Student: What is the starting design, and how does it sit on its target?

Tutor: It is an antibody Fv, with a heavy chain (HC) and a light chain (LC), directed at a Cro/C1-type HTH DNA-binding domain protein. All the structures and binding effects discussed here are computed rather than measured.

Student: I have these sequences, numbered sequentially along each chain.

Target: MLMVVDIKLREILEKRGHSGKPYRQLAQEIGISHVPLWKMLNGEPYNPSLEMLDKICTFLRCQPGDILRRRR

Starting Fv: VH: QVQLVQSGAEVKKPGASVKVSCKASGYTFTSYTINWVRQAPGQGLEWMGLINPSTGSTNYAQKLQGRVTMTTDTSTSTAYMELRSLRSDDTAVYYCARLEDPYGFAYWGQGTLVTVSS VL: DIQMTQSPSSLSASVGDRVTITCKASQNIDVDLGWYQQKPGKAPKRLIYSGNTLDSGVPSRFSGSGSGTEFTLTISNLQPEDFATYYCQQNHIKPFTFGQGTKLEIK

Modelled complex:
């Protein structure tokens, strides 16, 4: 049985006013590599580390639960 | 060496469904999405959607929403694309392709001709 | 969605010519554009990724340039095997859309 946690990063970026920003610029502002960010934005397989989640949440002023959603 | 091998050609009547398979080898299947692209005779390439094999998450082209289902079987490293309620304008060659991060599609299946004849 | 518009839709040229195909994106895609060659009955073959990087085994007579919204594919010293249809495709943000294609015919 597949238990899945989705990364809903694009949605929270829109809520925090970052729509339309090129992902390379966004990665620089967050302080992460652009390839992981591109993967998370486009639904490619990626398991972010707790450190990466912390950087994203610091930038967006949000909680990990605002980014992650468990299906079922 | 990365290979994507698709199921054989199909002939269908309007209203039927088709399910095309794409067996992957030579890489870790769950590390890349499988994207589906179709091409009607004499026409260009049309991105249909993708599936993430590690999560089962899908994203479909808006015009196909509600008619397409993409699935995977990780135990056999196989992706599937099912298109329902077939119409004559669904006649096309259907390709699977592996997305290379932000670098596009280096690896394609050989294509599967689906003919929808009225 | 990002729309990709190629020009021209078709062209004819002679062996030895230099041809240029243009692709315009409806919004900024940085350098996230690939060029593909497709011959009849075959799957597309990636020629160029990231706007200007040649894929392995692609002859150096192919080159790509551009960033942002305007990109070009140039084929120098056109060869008979270059007779094909060419597509651009953006992989900046899903859905990963293709241009409508450019059919290159050799006179």
């Amino acid at each position: 049985m597949l238990m899945v946690v989705d990364i809903k990063l694009r949605e929270i970026l829109e809520k925090r006013g970052h729509s339309g920003k090129p992902y390379r610029q966004l990665a620089q502002e967050i302080g992460i590599s652009h390839v992981p960010l591109w993967k998370m934005l486009n639904g490619e397989p990626y398991n972010p580390s707790l450190e990466m989640l912390d950087k994203i949440c610091t930038f967006l002023r949000c909680q990990p639960g605002d980014i992650l959603r468990r299906r079922r | 060496q990365v290979q994507l091998v698709q199921s054989g050609a199909e002939v269908k009547k309007p209203g039927a469904s088709v399910k095309v398979s794409c067996k992957a080898s030579g890489y870790t299947f769950t590390s890349y999405t499988i994207n589906w692209v179709r091409q009607a005779p004499g026409q260009g390439l049309e991105w249909m959607g993708l599936i993430n094999p590690s999560t089962g998450s899908t994203n479909y082209a808006q015009k196909l929403q509600g008619r397409v289902t993409m699935t995977t079987d990780t135990s056999t490293s196989t992706a599937y694309m099912e298109l329902r309620s077939l119409r004559s304008d669904d006649t096309a060659v259907y390709y699977c392709a592996r997305l290379e991060d932000p670098y596009g599609f280096a690896y394609w299946g050989q294509g599967t001709l689906v003919t929808v004849s009225s | 969605d990002i729309q990709m518009t190629q020009s021209p839709s078709s062209l004819s040229a002679s062996v030895g010519d230099r041809v240029t195909i243009t692709c315009k994106a409806s919004q900024n895609i940085d350098v996230d554009l690939g060029w593909y060659q497709q011959k009849p009955g075959k799957a597309p073959k990636r020629l160029i990724y990231s706007g200007n990087t040649l894929d392995s085994g692609v002859p150096s007579r192919f080159s790509g340039s551009g960033s942002g919204t305007e990109f070009t594919l140039t084929i120098s010293n056109l060869q008979p095997e270059d007779f094909a249809t060419y597509y651009c495709q953006q992989n900046h943000i899903k859905p990963f859309t293709f241009g409508q294609g450019t059919k290159l015919e050799i006179k």

Tutor: The target's helical W38 lies against HC L99, HC P102 and LC F96, and hydrogen-bonds to the CDR-L3 backbone. On one side, CDR-L1 meets the target's Y23 and R24. On the other, CDR-H1 and CDR-H2 meet a target loop containing G43, E44 and P45, with CDR-H2 also reaching R71.

Student: What does the replacement HC S54K do?

Tutor: Predicted binding is essentially unchanged. This CDR-H2 serine only grazes the target's L2 and P45. Lysine rests against M3 and P45, with a main-chain hydrogen bond to M3, but these contacts bring no clear benefit. The starting design remains the baseline, the best so far.

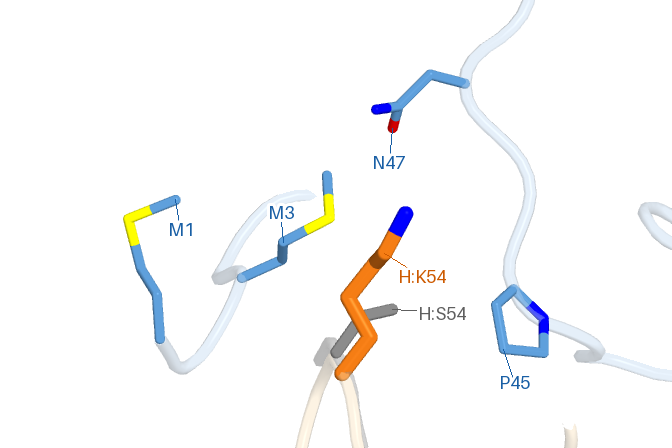
HC S54K is shown with the old side chain in gray, the new one in orange, and target residues including M3 and P45 in blue. In every panel, a dashed line is a polar contact in that particular model; some don't hold up in repeat predictions, and the text doesn't count them.

Student: And LC D32I, in CDR-L1?

Tutor: It scores below the baseline, so aspartate stays. D32 lies against the target's Y23, hydrogen-bonds to it and forms a salt bridge with R24. Isoleucine can make neither polar bond, which probably matters, though the variant's placement is too uncertain to describe its contacts.

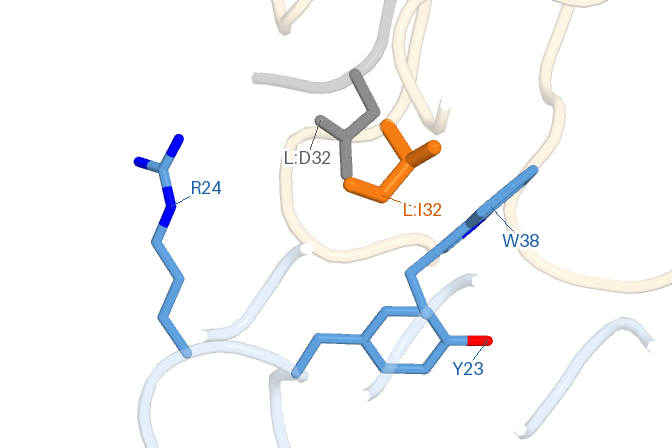
LC D32I is shown with target Y23, R24 and W38.

Student: What happens with HC D101G, in CDR-H3?

Tutor: Predicted affinity rises, and this variant becomes the baseline. Aspartate contacts the target's V35 and forms a salt bridge with K39, but also sits near the negative E44. Glycine merely brushes W38, and HC L99 loses contact with E44. Relief from charge repulsion, or a freer backbone, may outweigh the lost salt bridge.

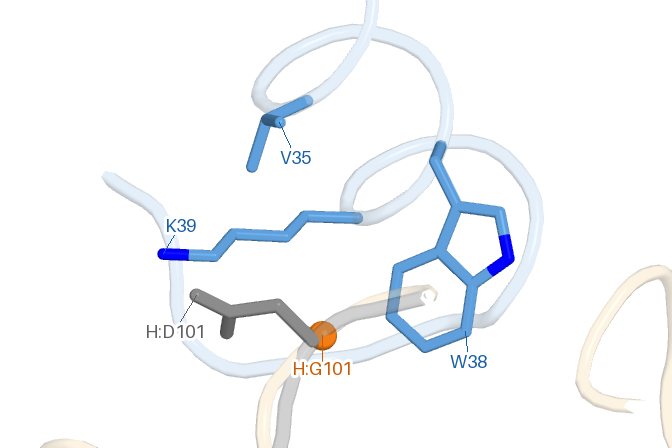
HC D101G appears beside target V35, W38 and K39.

Student: How does the neighboring HC P102S fare?

Tutor: Predicted binding is weaker, so proline is retained. Its ring fits against the target's V35 and W38, whereas serine keeps only W38. A rigid, nonpolar residue seems better suited to this hydrophobic face of the helix.

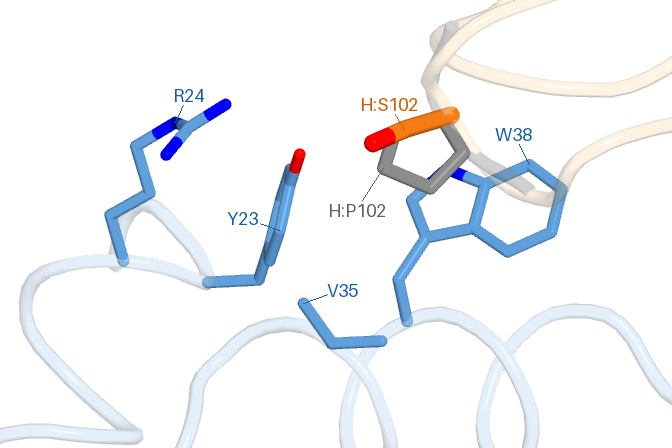
HC P102S is shown with target residues including V35 and W38.

Student: What about HC G101L?

Tutor: Predicted affinity falls sharply, and glycine stays. Where glycine skims the target's W38, leucine presses against K39, and the Fv shifts. HC P102 loses V35, and LC K94 loses its hydrogen bond to the backbone of N42. The branched, nonpolar side chain apparently cannot fit without disturbing other contacts.

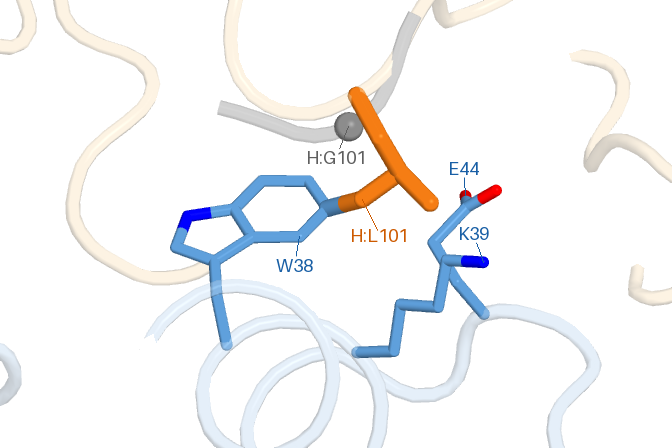
HC G101L is drawn with target W38, K39 and E44.

Student: And HC Y32P, in CDR-H1?

Tutor: This is expected to reduce affinity and is not kept. Tyrosine has only glancing contact with the target's P45, as proline does with E44 and P45. However, a main-chain hydrogen bond that the baseline makes between HC S54 and target M3 disappears. Proline may alter how the binding loops sit.

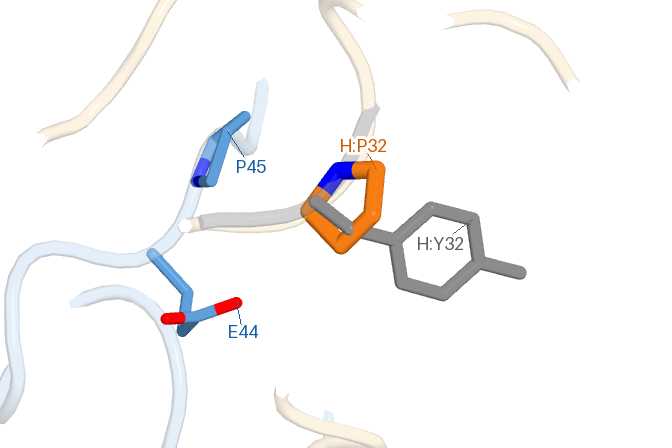
HC Y32P is shown near target E44 and P45.

Student: What if HC N52G and LC K94V come together?

Tutor: The pair scores far below the baseline and is dropped. In CDR-H2, N52 hydrogen-bonds to the backbone of target G43 and lies against P45, while glycine hardly reaches G43. In CDR-L3, valine preserves the main-chain bond to target N42 but loses lysine's side-chain hydrogen bond and packing there. HC P102 also loses V35, and LC D30 its salt bridge with R24. Neither replacement can be blamed alone.

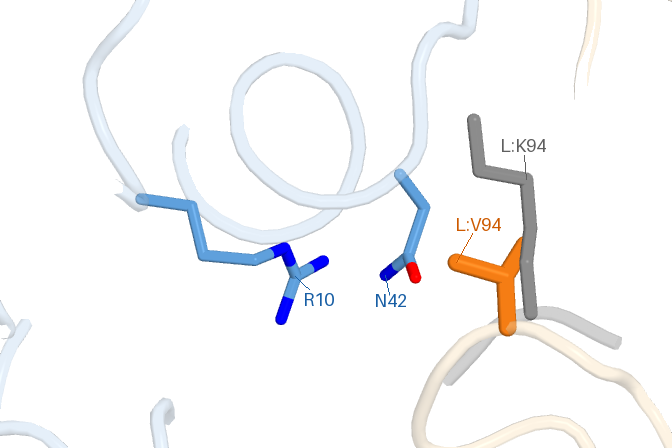
LC K94V is shown with target R10 and N42.

Student: What does HC L50D do in CDR-H2?

Tutor: It scores level with the baseline, so leucine stays. Leucine is just within reach of the target's E44, and aspartate puts a like charge beside it. Meanwhile LC K94 gains a salt bridge with E44, HC L99 regains contact with it, and HC T33 meets P45. These gains may offset the repulsion.

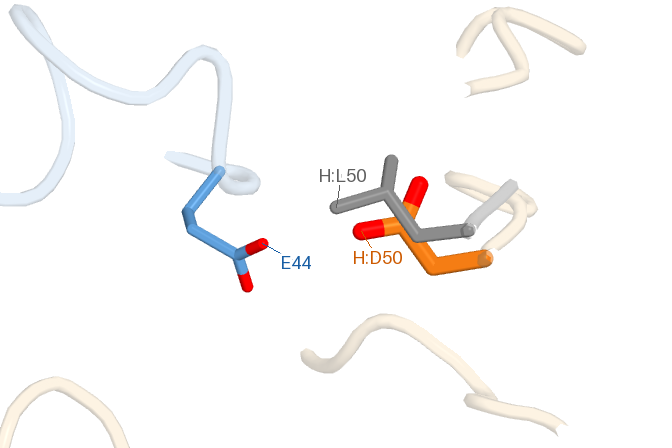
HC L50D appears beside target E44.

Student: And HC L50K?

Tutor: Predicted binding is stronger, and K50 joins G101 in the baseline. Replacing leucine's marginal contact, lysine forms a salt bridge with the target's E44 and a hydrogen bond to the backbone of N42. HC L99 again meets E44, though LC K94 gives up its bond to the N42 backbone. A long, positive side chain seems well matched to these oxygen atoms.

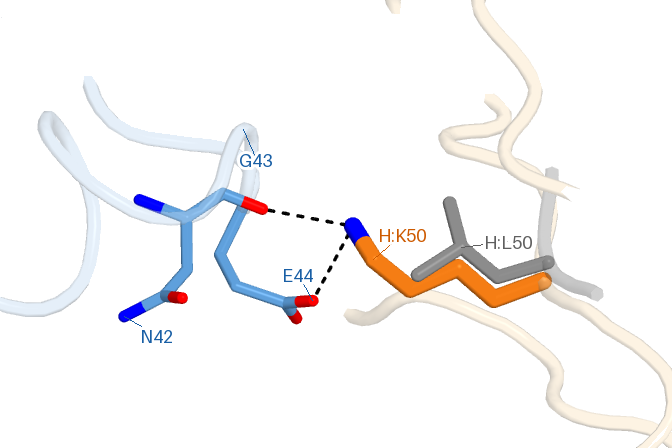
HC L50K is drawn with target N42, G43 and E44.

Student: How do LC D30E and LC H92Y do together?

Tutor: They are expected to enhance affinity, and both enter the baseline. In CDR-L1, glutamate keeps aspartate's salt bridge with target R24. It also lies along P22 and R24 and hydrogen-bonds to the backbone of Y23 and R24, plausibly thanks to its extra length. In CDR-L3, tyrosine retains histidine's packing against Y23 and main-chain bond to W38, adding a main-chain bond to N42. The credit belongs to the pair.

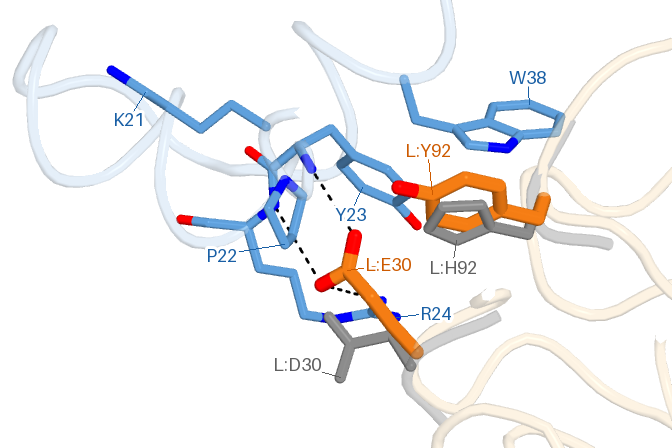
LC D30E and LC H92Y are shown with target residues including P22, Y23, R24 and W38.

Student: What about HC S31N with LC V31Y?

Tutor: Predicted affinity holds steady, and neither is adopted. In CDR-H1, asparagine grazes the target's P45 just as serine does. In CDR-L1, valine scarcely reaches R24, whereas tyrosine lies against it and forms a hydrogen bond.

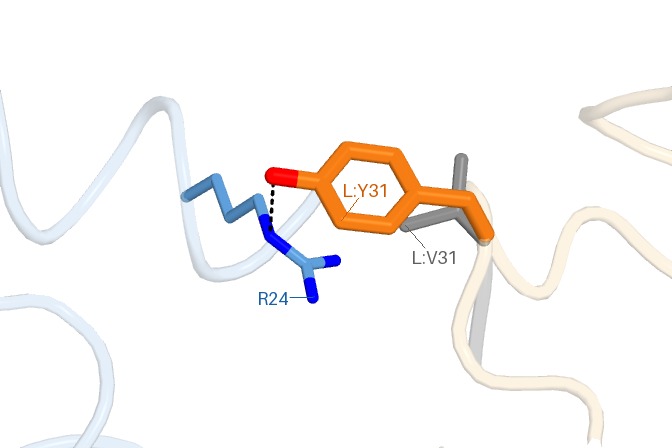
LC V31Y is shown beside target R24.

Student: And LC V31Y alone?

Tutor: It too scores alongside the baseline, so valine stays. Tyrosine makes the same contacts with target R24, and LC Y92 gains a hydrogen bond to the backbone of Y23. Perhaps R24, already held by LC E30 and D32, has little more to offer.

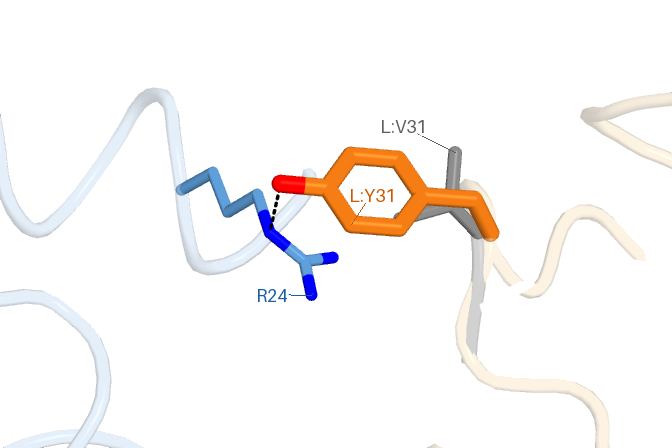
LC V31Y is drawn with target R24.

Student: What happens with HC G101R?

Tutor: Predicted binding is about the same, and glycine is retained. Arginine trades glycine's faint contact with target W38 for packing against V35, while bringing a positive charge near K39. Those effects may cancel. Size alone therefore cannot explain the leucine result, and arginine's flexibility may help it fit.

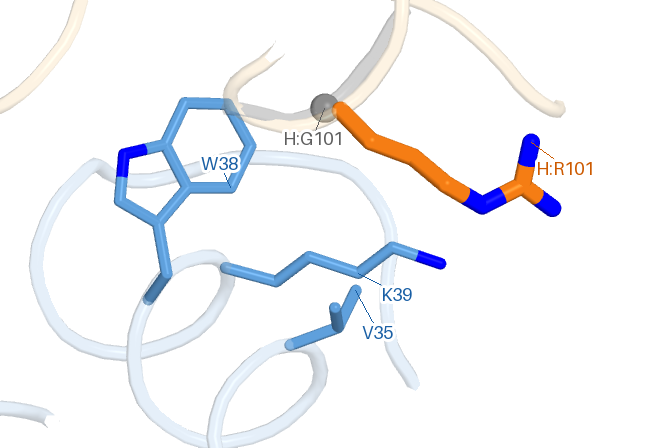
HC G101R appears with target V35, W38 and K39.

Student: And HC S31M combined with LC Y92A?

Tutor: Predicted affinity falls, so both are discarded. Methionine, like serine, only brushes the target's P45. Alanine keeps the main-chain bonds to W38 and N42 but loses tyrosine's packing against Y23. LC E30 also loses its salt bridge with R24, and LC I93 its contact with R10. The missing ring is the likelier cause, though this variant does not isolate it.

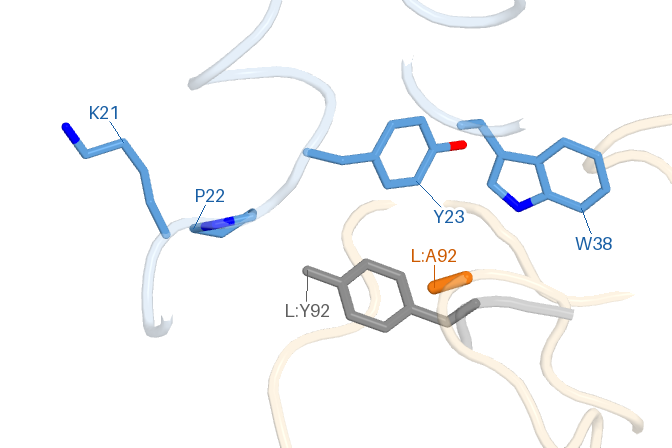
LC Y92A is shown with target residues including Y23 and W38.

Student: What does HC S54N do?

Tutor: It scores on a par with the baseline, which keeps serine. The main-chain hydrogen bond to target M3 goes, and asparagine only skims L2. That bond seems dispensable, so its loss alone may not explain HC Y32P.

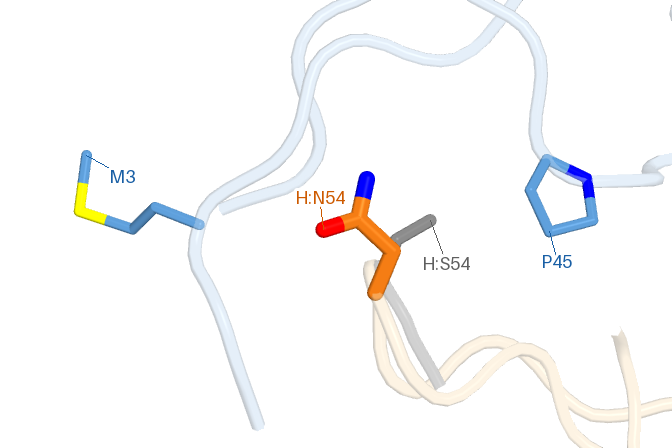
HC S54N is drawn near target M3 and P45.

Student: How about HC L99R, in CDR-H3?

Tutor: No real change in affinity is expected, and leucine stays. Leucine rests against the target's W38, and arginine does too, also reaching E44 without forming a salt bridge. Its hydrocarbon stem can probably stand in for leucine.

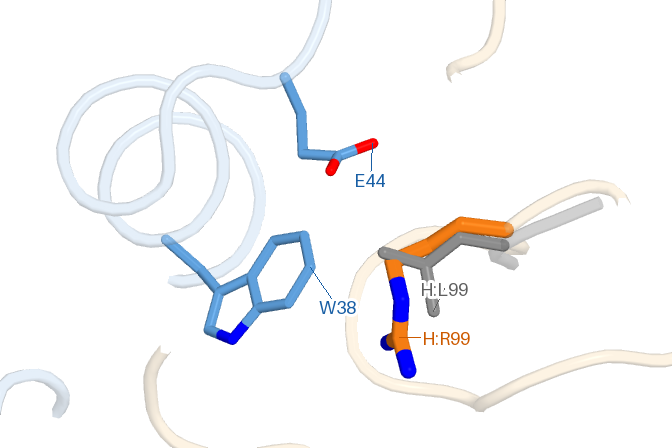
HC L99R is shown with target W38 and E44.

Student: And LC I93V, in CDR-L3?

Tutor: Predicted affinity barely moves, so isoleucine remains. It packs against the target's R10, while the shorter valine only grazes R10 and N42, and LC K94 ends up near R10's like charge. The packing at this position appears to contribute little.

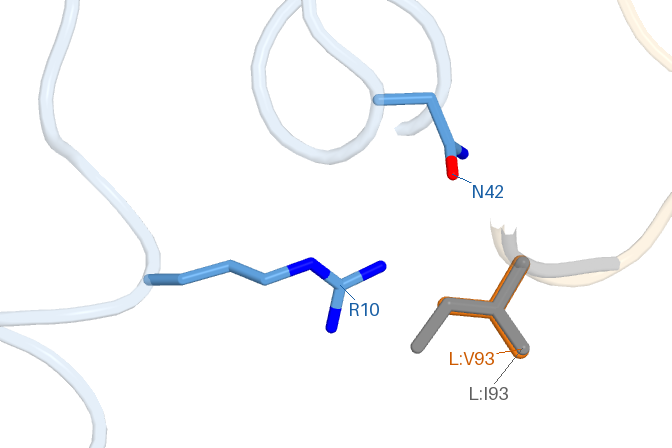
LC I93V appears beside target R10 and N42.

Student: What about HC S54R with HC L99I?

Tutor: Together they score about even with the baseline and are not carried forward. Arginine keeps serine's main-chain bond to target M3, lies against M3 and P45, and hydrogen-bonds to N47 and the backbone of Y46. Isoleucine meets W38 as leucine does, while HC T33 loses P45. The contacts do not explain why this richer network yields no gain.

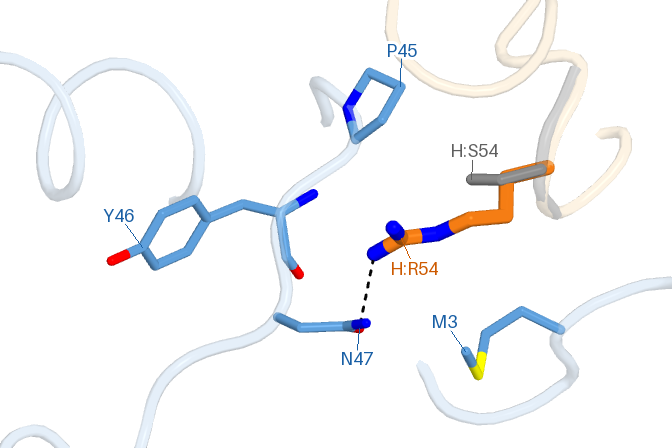
HC S54R is shown with target M3, P45, Y46 and N47.

Student: Which design is best overall?

Tutor: The one carrying HC L50K, HC D101G, LC D30E and LC H92Y. Its predicted binding is far stronger than the starting design's, and its interface is modelled with confidence.

Final Fv: VH: QVQLVQSGAEVKKPGASVKVSCKASGYTFTSYTINWVRQAPGQGLEWMGKINPSTGSTNYAQKLQGRVTMTTDTSTSTAYMELRSLRSDDTAVYYCARLEGPYGFAYWGQGTLVTVSS VL: DIQMTQSPSSLSASVGDRVTITCKASQNIEVDLGWYQQKPGKAPKRLIYSGNTLDSGVPSRFSGSGSGTEFTLTISNLQPEDFATYYCQQNYIKPFTFGQGTKLEIK

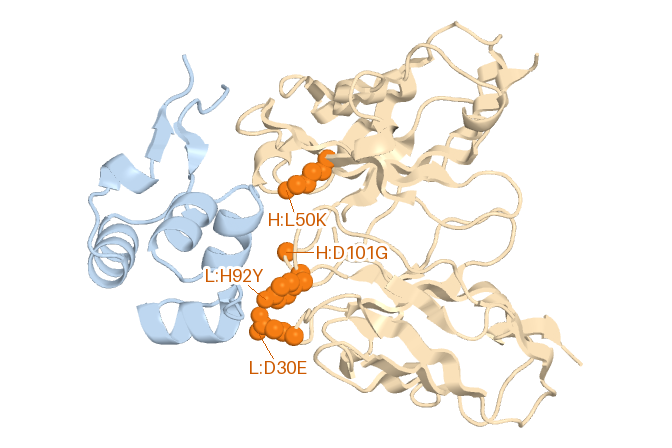
The whole final complex shows the target in pale blue, the binder in pale orange, and side chains that differ from the start as orange spheres.

Student: So what does this target want from a binder?

Tutor: The predictions favor nonpolar packing around the target's W38, from HC P102, LC F96 and a residue such as leucine at HC 99, with the CDR-L3 backbone bonding to W38 and N42. On one flank, target Y23 and R24 suit acidic side chains, LC E30 and D32, together with an aromatic ring at LC 92. On the other, E44 suits lysine at HC 50, alongside the hydrogen bond from HC T33. At HC 101 they favor glycine and tolerate arginine.

They argue against leucine or aspartate at HC 101, isoleucine at LC 32, proline at HC 32, serine at HC 102, and removing HC N52 and LC K94 together. Extra contacts from HC 54 or LC 31 bring no clear predicted gain.